# Reshaping a minibinder against inositol monophosphatase

The starting design is an 83-residue minibinder against inositol monophosphatase from Paenibacillaceae. Every structure and outcome here is predicted, and none has been tested experimentally.

Target: MALYQNGQGICGAIYNPSTDELFWAKKGSGAYLNNKRLLMNSTSAALSHSLISTYIRYDQEEKKLGLERFVHHIANESRGIRMMGCGSLELAYVACGRFNAYFSSLQKPWDFAAGKLLIEEADGKITCLNGDPIDTYLSGSSILAASKELHQEILNISKTILYT

Starting binder: DFDDLIVSFSSFLGEDEMTEEQKEIKDAAKEVIQRHYENGNHDLDDLFEALVEVMIEHARKYNKEDADIAERRLREMLKRLRQ

Predicted structure:
Amino acid sequence: MALYQNGQGICGAIYNPSTDELFWAKKGSGAYLNNKRLLMNSTSAALSHSLISTYIRYDQEEKKLGLERFVHHIANESRGIRMMGCGSLELAYVACGRFNAYFSSLQKPWDFAAGKLLIEEADGKITCLNGDPIDTYLSGSSILAASKELHQEILNISKTILYT
Amino acid sequence: DFDDLIVSFSSFLGEDEMTEEQKEIKDAAKEVIQRHYENGNHDLDDLFEALVEVMIEHARKYNKEDADIAERRLREMLKRLRQ
Repeated sequence: MALYQNGQGICGAIYNPSTDELFWAKKGSGAYLNNKRLLMNSTSAALSHSLISTYIRYDQEEKKLGLERFVHHIANESRGIRMMGCGSLELAYVACGRFNAYFSSLQKPWDFAAGKLLIEEADGKITCLNGDPIDTYLSGSSILAASKELHQEILNISKTILYT
Repeated sequence: DFDDLIVSFSSFLGEDEMTEEQKEIKDAAKEVIQRHYENGNHDLDDLFEALVEVMIEHARKYNKEDADIAERRLREMLKRLRQ
């Protein structure tokens, strides 16, 4: 669940009943897993040491070939790719350091809104795959979320492969 | 501004469609937001707390044990949000 005002995240929470884990954040007050404050650091800046989570749909023909090359490149350059099938929980795992990055070609606001606030309040970076700010008023967006340094490394790759 | 507020719910199942439960929660949340503004309360922490309570009450309809466990975590969170 997340509450946004004027496109700005105010509060957000993601609860995983299977593990009894509550991920939550408030604008200006930080991000938390239960009682532990989350701070993403730059120690995982190298893609070669990174575990990457993704959710990719190949439903749109015009993007299919570029996305396949991008995913293939990330799989080859990283420690590996994981797919949980739950974009909100995958973003929470990036915020707490279980994954180093998350990317998706298309996510709905109800799937990314709480996770976006978690990443931002944990001092991470979250944008569209092209580096543009995410617009929470649109019906969907691409996502790239990581620590600030890893985000820049992956963004350079996405710009080269998807947006040249 | 009521139109500037976004309340988002996520699903662990990764489903593209809204269940009847999700529709009921969304409708209940809209009623809480509308009532909150009609009462002249513009405190966003109060609104978020009211929305969390709606989610707990609806979750009890479908899994009381899981909802009771979640409630403890969510109430601890709500207490800290006020600090």

The binder's short strand pairs with a target strand, with backbone hydrogen bonds from binder I6 and S8 to target Y4 and A2. Helix 2 lays L44, L47, F48, L51 and M55 across a largely nonpolar patch around target M1 and L3. Helix 3 covers target Y15, L22 and W24. Binder D16, D45, R72 and R73 add salt bridges.

Each mutant is made from the best design so far, the incumbent, and compared with it. Mutations always refer to the binder.

## L5V/S10H

What comes of shortening strand residue L5, which rests on target Q5, and enlarging loop residue S10, which grazes target S88, W110 and D111?

Result: The modelled interaction is essentially unchanged, so the starting design stays. V5 meets target L3, while H10 contacts target I14 and C86 and hydrogen-bonds to S88. Backbone bonds to target N6 and A2 disappear as one to M1 forms, so gains and losses may cancel.

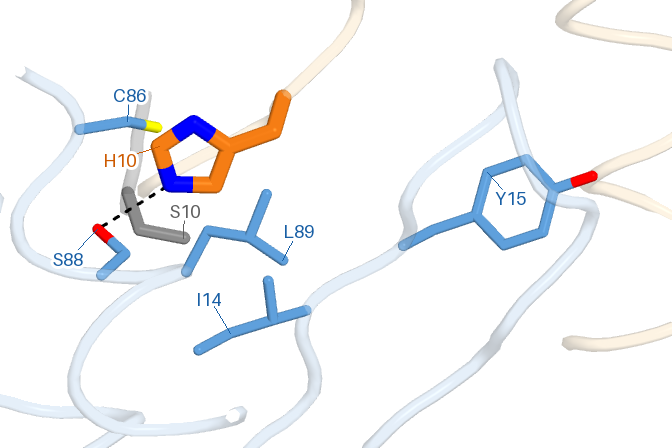
S10H near target I14, C86 and S88, with the old binder overlaid on the new pose (old side chain gray, new orange, target residues blue). Throughout, dashed lines are the polar contacts of just the one model drawn; the discussion ignores those that don't recur across predictions.

## D4N/F48Y

Loop residue D4 makes a backbone bond with target N6, and F48 in helix 2 sits on target M1, L3, C11 and G12. What if one loses its charge and the other gains a hydroxyl?

Result: The mutant underperforms in silico and is dropped. No reliable pose emerges. A hydroxyl may be costly in that nonpolar patch, but D4N could also be responsible.

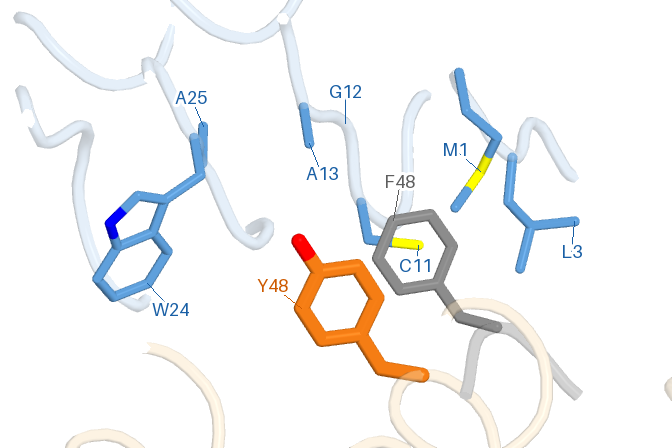
F48Y among target M1, L3, C11 and G12.

## L5A/M77D/R80K

L5 touches target Q5. In helix 3, M77 lies on target L22 and W24, while R80 contacts target W24 and Y32 and hydrogen-bonds to N35. How does replacing all three play out?

Result: The calculation disfavors it, and the incumbent stands. The binder's placement becomes uncertain. A carboxylate against leucine and tryptophan is a plausible culprit, though the other mutations also remove packing surface.

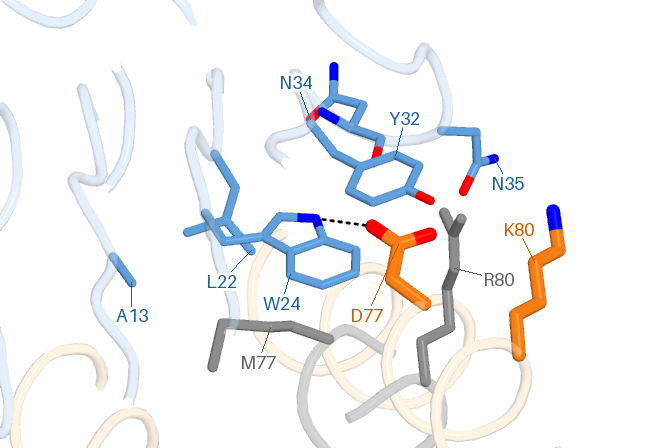
M77D and R80K near target L22, W24, Y32 and N35.

## F9L/L13V

In the loop after the binder's strand, F9 leans on target M1 and L13 brushes target G85. What do smaller side chains do here?

Result: Little changes in the prediction, and neither is kept. L9 still reaches target M1, V13 has no lasting contact, and binder F12 loses target Y15. Position 9 apparently need not be aromatic.

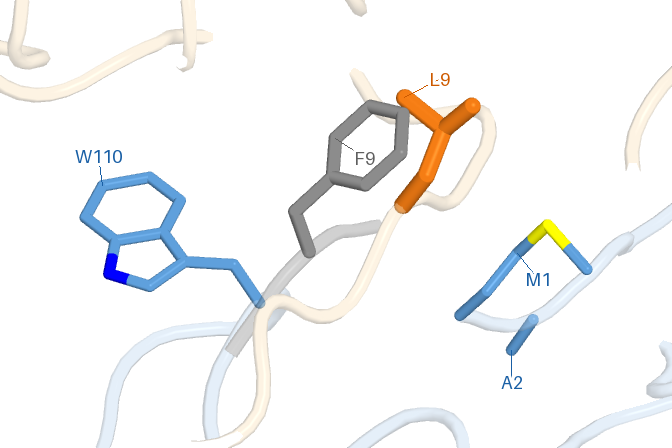
F9L beside target M1, A2 and W110.

## F48W/I69R

How does the design respond to tryptophan at F48, over target M1, L3, C11 and G12, plus arginine at I69, which skims target Y15 and D20 from helix 3?

Result: The modelled interaction gets much stronger, making this the incumbent. W48 keeps the old contacts and adds target A2 and A13, while R69 stays peripheral. A few contacts elsewhere are lost. The larger ring probably fills the space above these small target residues better, although the two mutations are not separated.

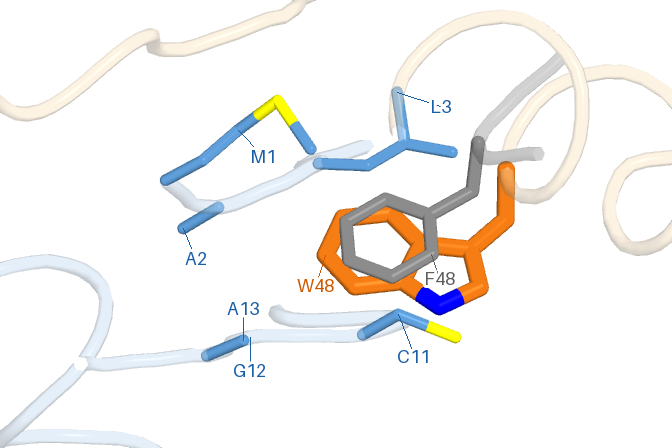
F48W against target M1, A2, L3, C11, G12 and A13.

## I6K/R73Q

In this incumbent, strand residue I6 only grazes target A2 and W110. R73 in helix 3 contacts target L22 and N34 and holds D20 through a salt bridge and a hydrogen bond. What happens with lysine and glutamine in their places?

Result: Predicted binding weakens, so both are discarded. K6 pairs with the backbone of target Y4 and touches Y137. Q73 meets target Y15 and L22 and keeps the hydrogen bond, but cannot form the salt bridge. That loss may matter, as may binder M18 leaving target W110.

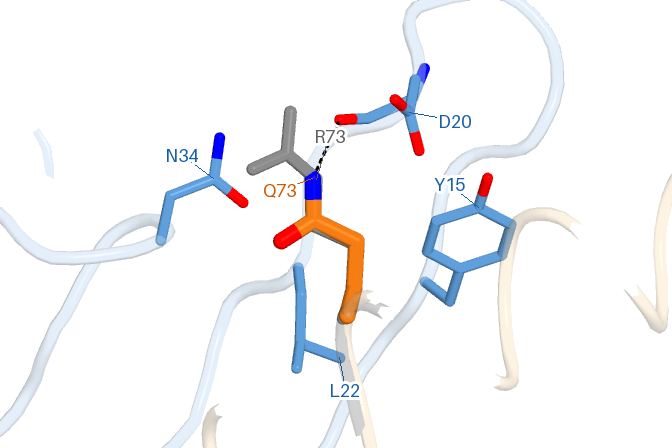
R73Q near target Y15, D20, L22 and N34.

## D3I/W48D/M77I

Loop residue D3 lightly touches target L3, Y4, Q5 and Y137, W48 covers the patch around target G12, and M77 rests on target L22 and W24. Where does changing all three lead?

Result: This mutant underperforms badly in silico and is not retained. It has no dependable pose. Replacing a large ring with a small charged group on a nonpolar surface is the likeliest cause, though branched isoleucine may also suit helix 3 poorly.

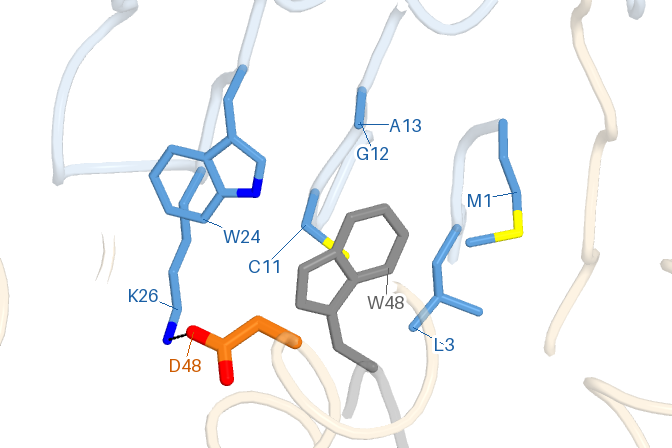
W48D facing target M1, L3, C11, G12 and A13.

## F12W/E17Y

Loop residue F12 now only skims the target around G85 and L89, and E17 brushes target W110. What do larger aromatics do at these positions?

Result: The calculation shows no real preference, leaving the incumbent in place. W12 grazes target P17, Y17 finds no steady partner, and binder M18 loses target W110. The added bulk seems to find nowhere to settle.

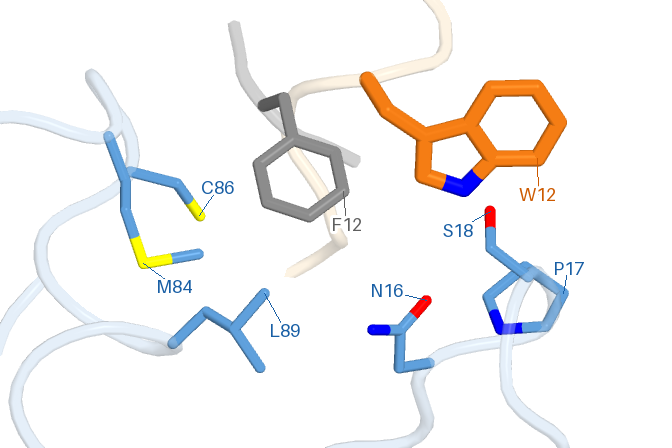
F12W near target P17, M84, C86 and L89.

## L5V/S8F

Both strand residues currently make only glancing contact, L5 with target A2, L3 and Y4, and S8 with target S88 and W110. What follows from valine and phenylalanine here?

Result: The pair is favored by the calculation and joins the incumbent. F8 bonds to the backbone of target A2 and nestles among Y4, P109, W110 and A113, while V5 meets target Q5. The ring probably fills a hydrophobic site that serine cannot. L5V earlier appeared in a neutral mutant, which points toward S8F without proving it.

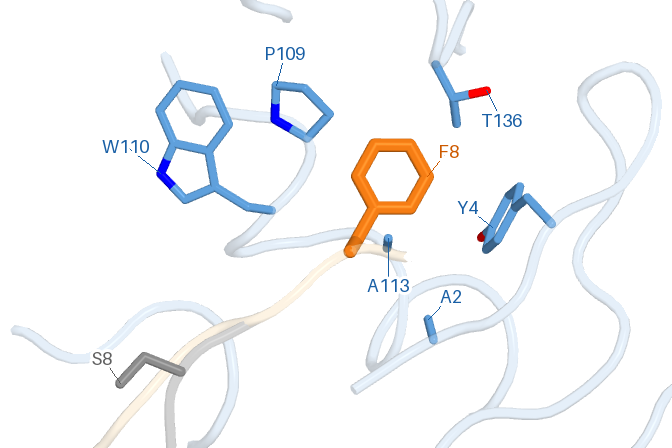
S8F among target Y4, P109, W110 and A113, with the old binder overlaid on the new pose.

## L13N/E15P

Neither L13 nor E15 has a stable target contact. What is the effect of asparagine and proline in this loop?

Result: Predicted binding holds about level, and the incumbent stays. Neither new residue engages the target, which likely explains the indifference.

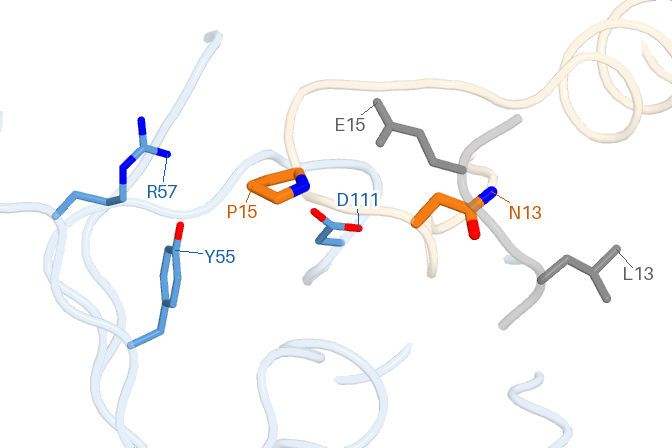
L13N and E15P with target Y55, R57 and D111, the old binder overlaid on the new pose.

## D66V/M77Y

In helix 3, D66 touches target P17, and M77 lies on target L22 and W24. How do valine and tyrosine compare?

Result: The modelled interaction gets far weaker, and the mutant is set aside. Both positions keep their partners, but binder L44, R69 and R80 lose contacts with target Q5, D20 and N35, respectively. A rigid tyrosine might displace the helix, though D66V may contribute and the contacts do not fully explain so large a drop.

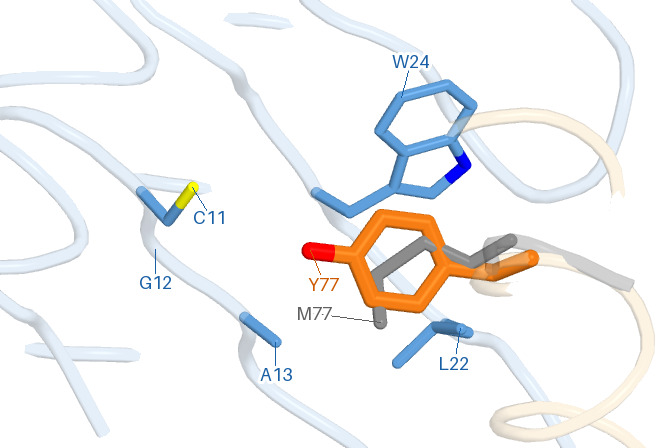
M77Y against target L22 and W24.

## F9I/L74Y

What about isoleucine for loop residue F9, on target M1, together with tyrosine for L74, which meets target L22 from helix 3?

Result: The mutant outperforms the incumbent in silico and replaces it. Both residues keep their partners, while binder F8, F12 and M18 gain target T136, L89 and W110, respectively. The strand and loop may seat better, but the contacts do not reveal which mutation helps.

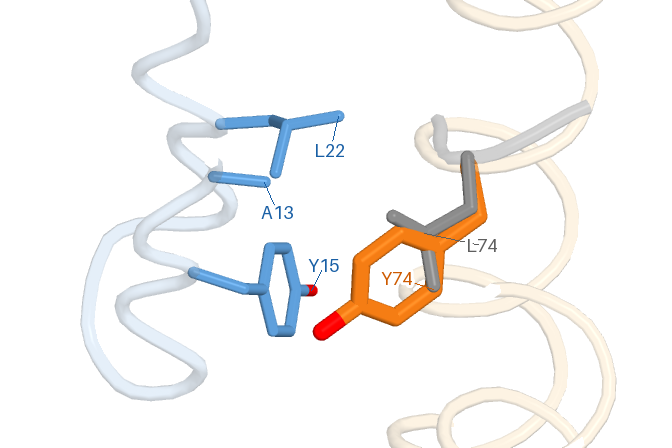
L74Y beside target A13, Y15 and L22.

## D45E/R72D

D45 in helix 2 forms a salt bridge with target K26, while R72 in helix 3 no longer has a steady partner. What happens when the first lengthens and the second reverses charge?

Result: The prediction hardly moves, so neither carries forward. E45 preserves the bridge and adds packing against target K26, and D72 stays unengaged. Either acid appears able to reach the lysine.

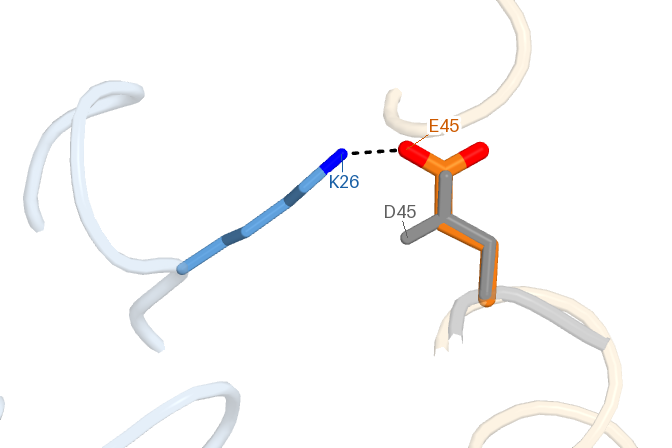
D45E beside target K26.

## I6E/S10D/A70M

Strand residue I6 now pairs with target Y4 and touches Y137, loop residue S10 bonds to the backbone of target W110, and A70 in helix 3 meets target Y15. How do two acids and a methionine fare?

Result: The calculation favors the trio, which becomes the incumbent. E6 keeps the backbone pairing but loses target Y137. D10 moves to target S88, binder S11 gains a hydrogen bond to target D111, and M70 stays on target Y15. A resettled loop or methionine's larger surface could explain the gain, despite some lost packing elsewhere.

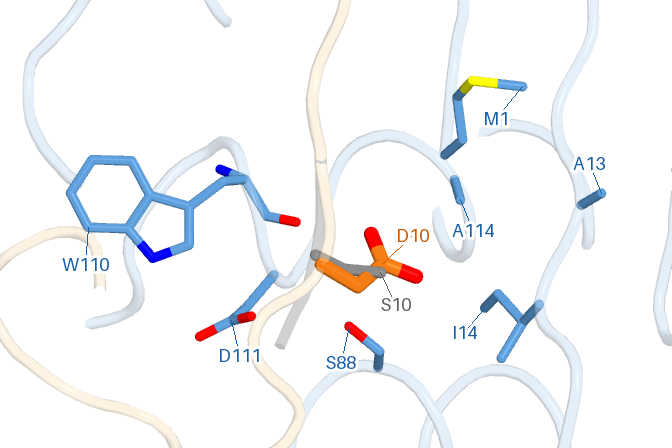
S10D near target S88, W110 and D111.

## L13N/H42D

In the binder's loops, L13 grazes target Y55 and G85, and H42 has no lasting contact. What do asparagine and aspartate change?

Result: The modelled interaction is about as strong as before, and the incumbent remains. N13 brushes target G85 and C86, D42 stays clear, and binder V5 regains target Q5. Both mutated positions seem peripheral.

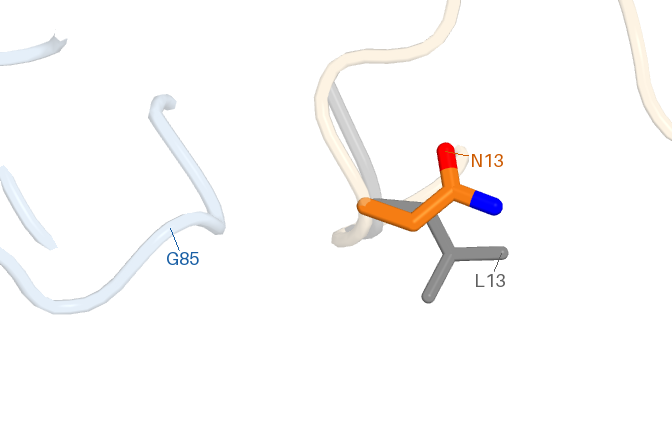
L13N beside target G85.

## The resulting design

The best design carries L5V/I6E/S8F/F9I/S10D/F48W/I69R/A70M/L74Y. It has a confidently modelled interface and far outperforms the starting design in silico.

Final binder: DFDDVEVFIDSFLGEDEMTEEQKEIKDAAKEVIQRHYENGNHDLDDLWEALVEVMIEHARKYNKEDADRMERRYREMLKRLRQ

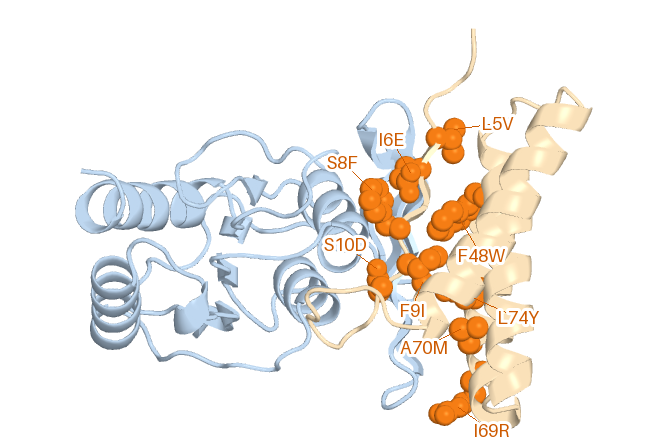
The final complex, with the target pale blue, the binder pale orange and side chains that differ from the start as orange spheres.

## What this target wants

The predictions favor a paired strand backed by well-placed hydrophobic side chains, though mutations made together leave individual credit uncertain. Binder positions 6 and 8 supply backbone bonds to target Y4 and A2. Phenylalanine suits position 8, beside target P109 and W110, and tryptophan suits position 48, over target C11, G12 and A13. Nonpolar residues at binder 7, 9, 44, 47, 51 and 55 cover the surface around target M1, L3 and I10.

Along helix 3, the favored design places M70 on target Y15, Y74 on target L22, and flexible M77 across target L22 and W24. Around them, the predictions support keeping binder R73 opposite target D20, binder R80 by target W24 and N35, and an acid at binder 45 facing target K26.

Disfavored mutants include those with aspartate or tyrosine at binder 48, glutamine at 73, and every replacement tried at 77. Changes at binder 13, 15, 17, 42 and 72 make little predicted difference.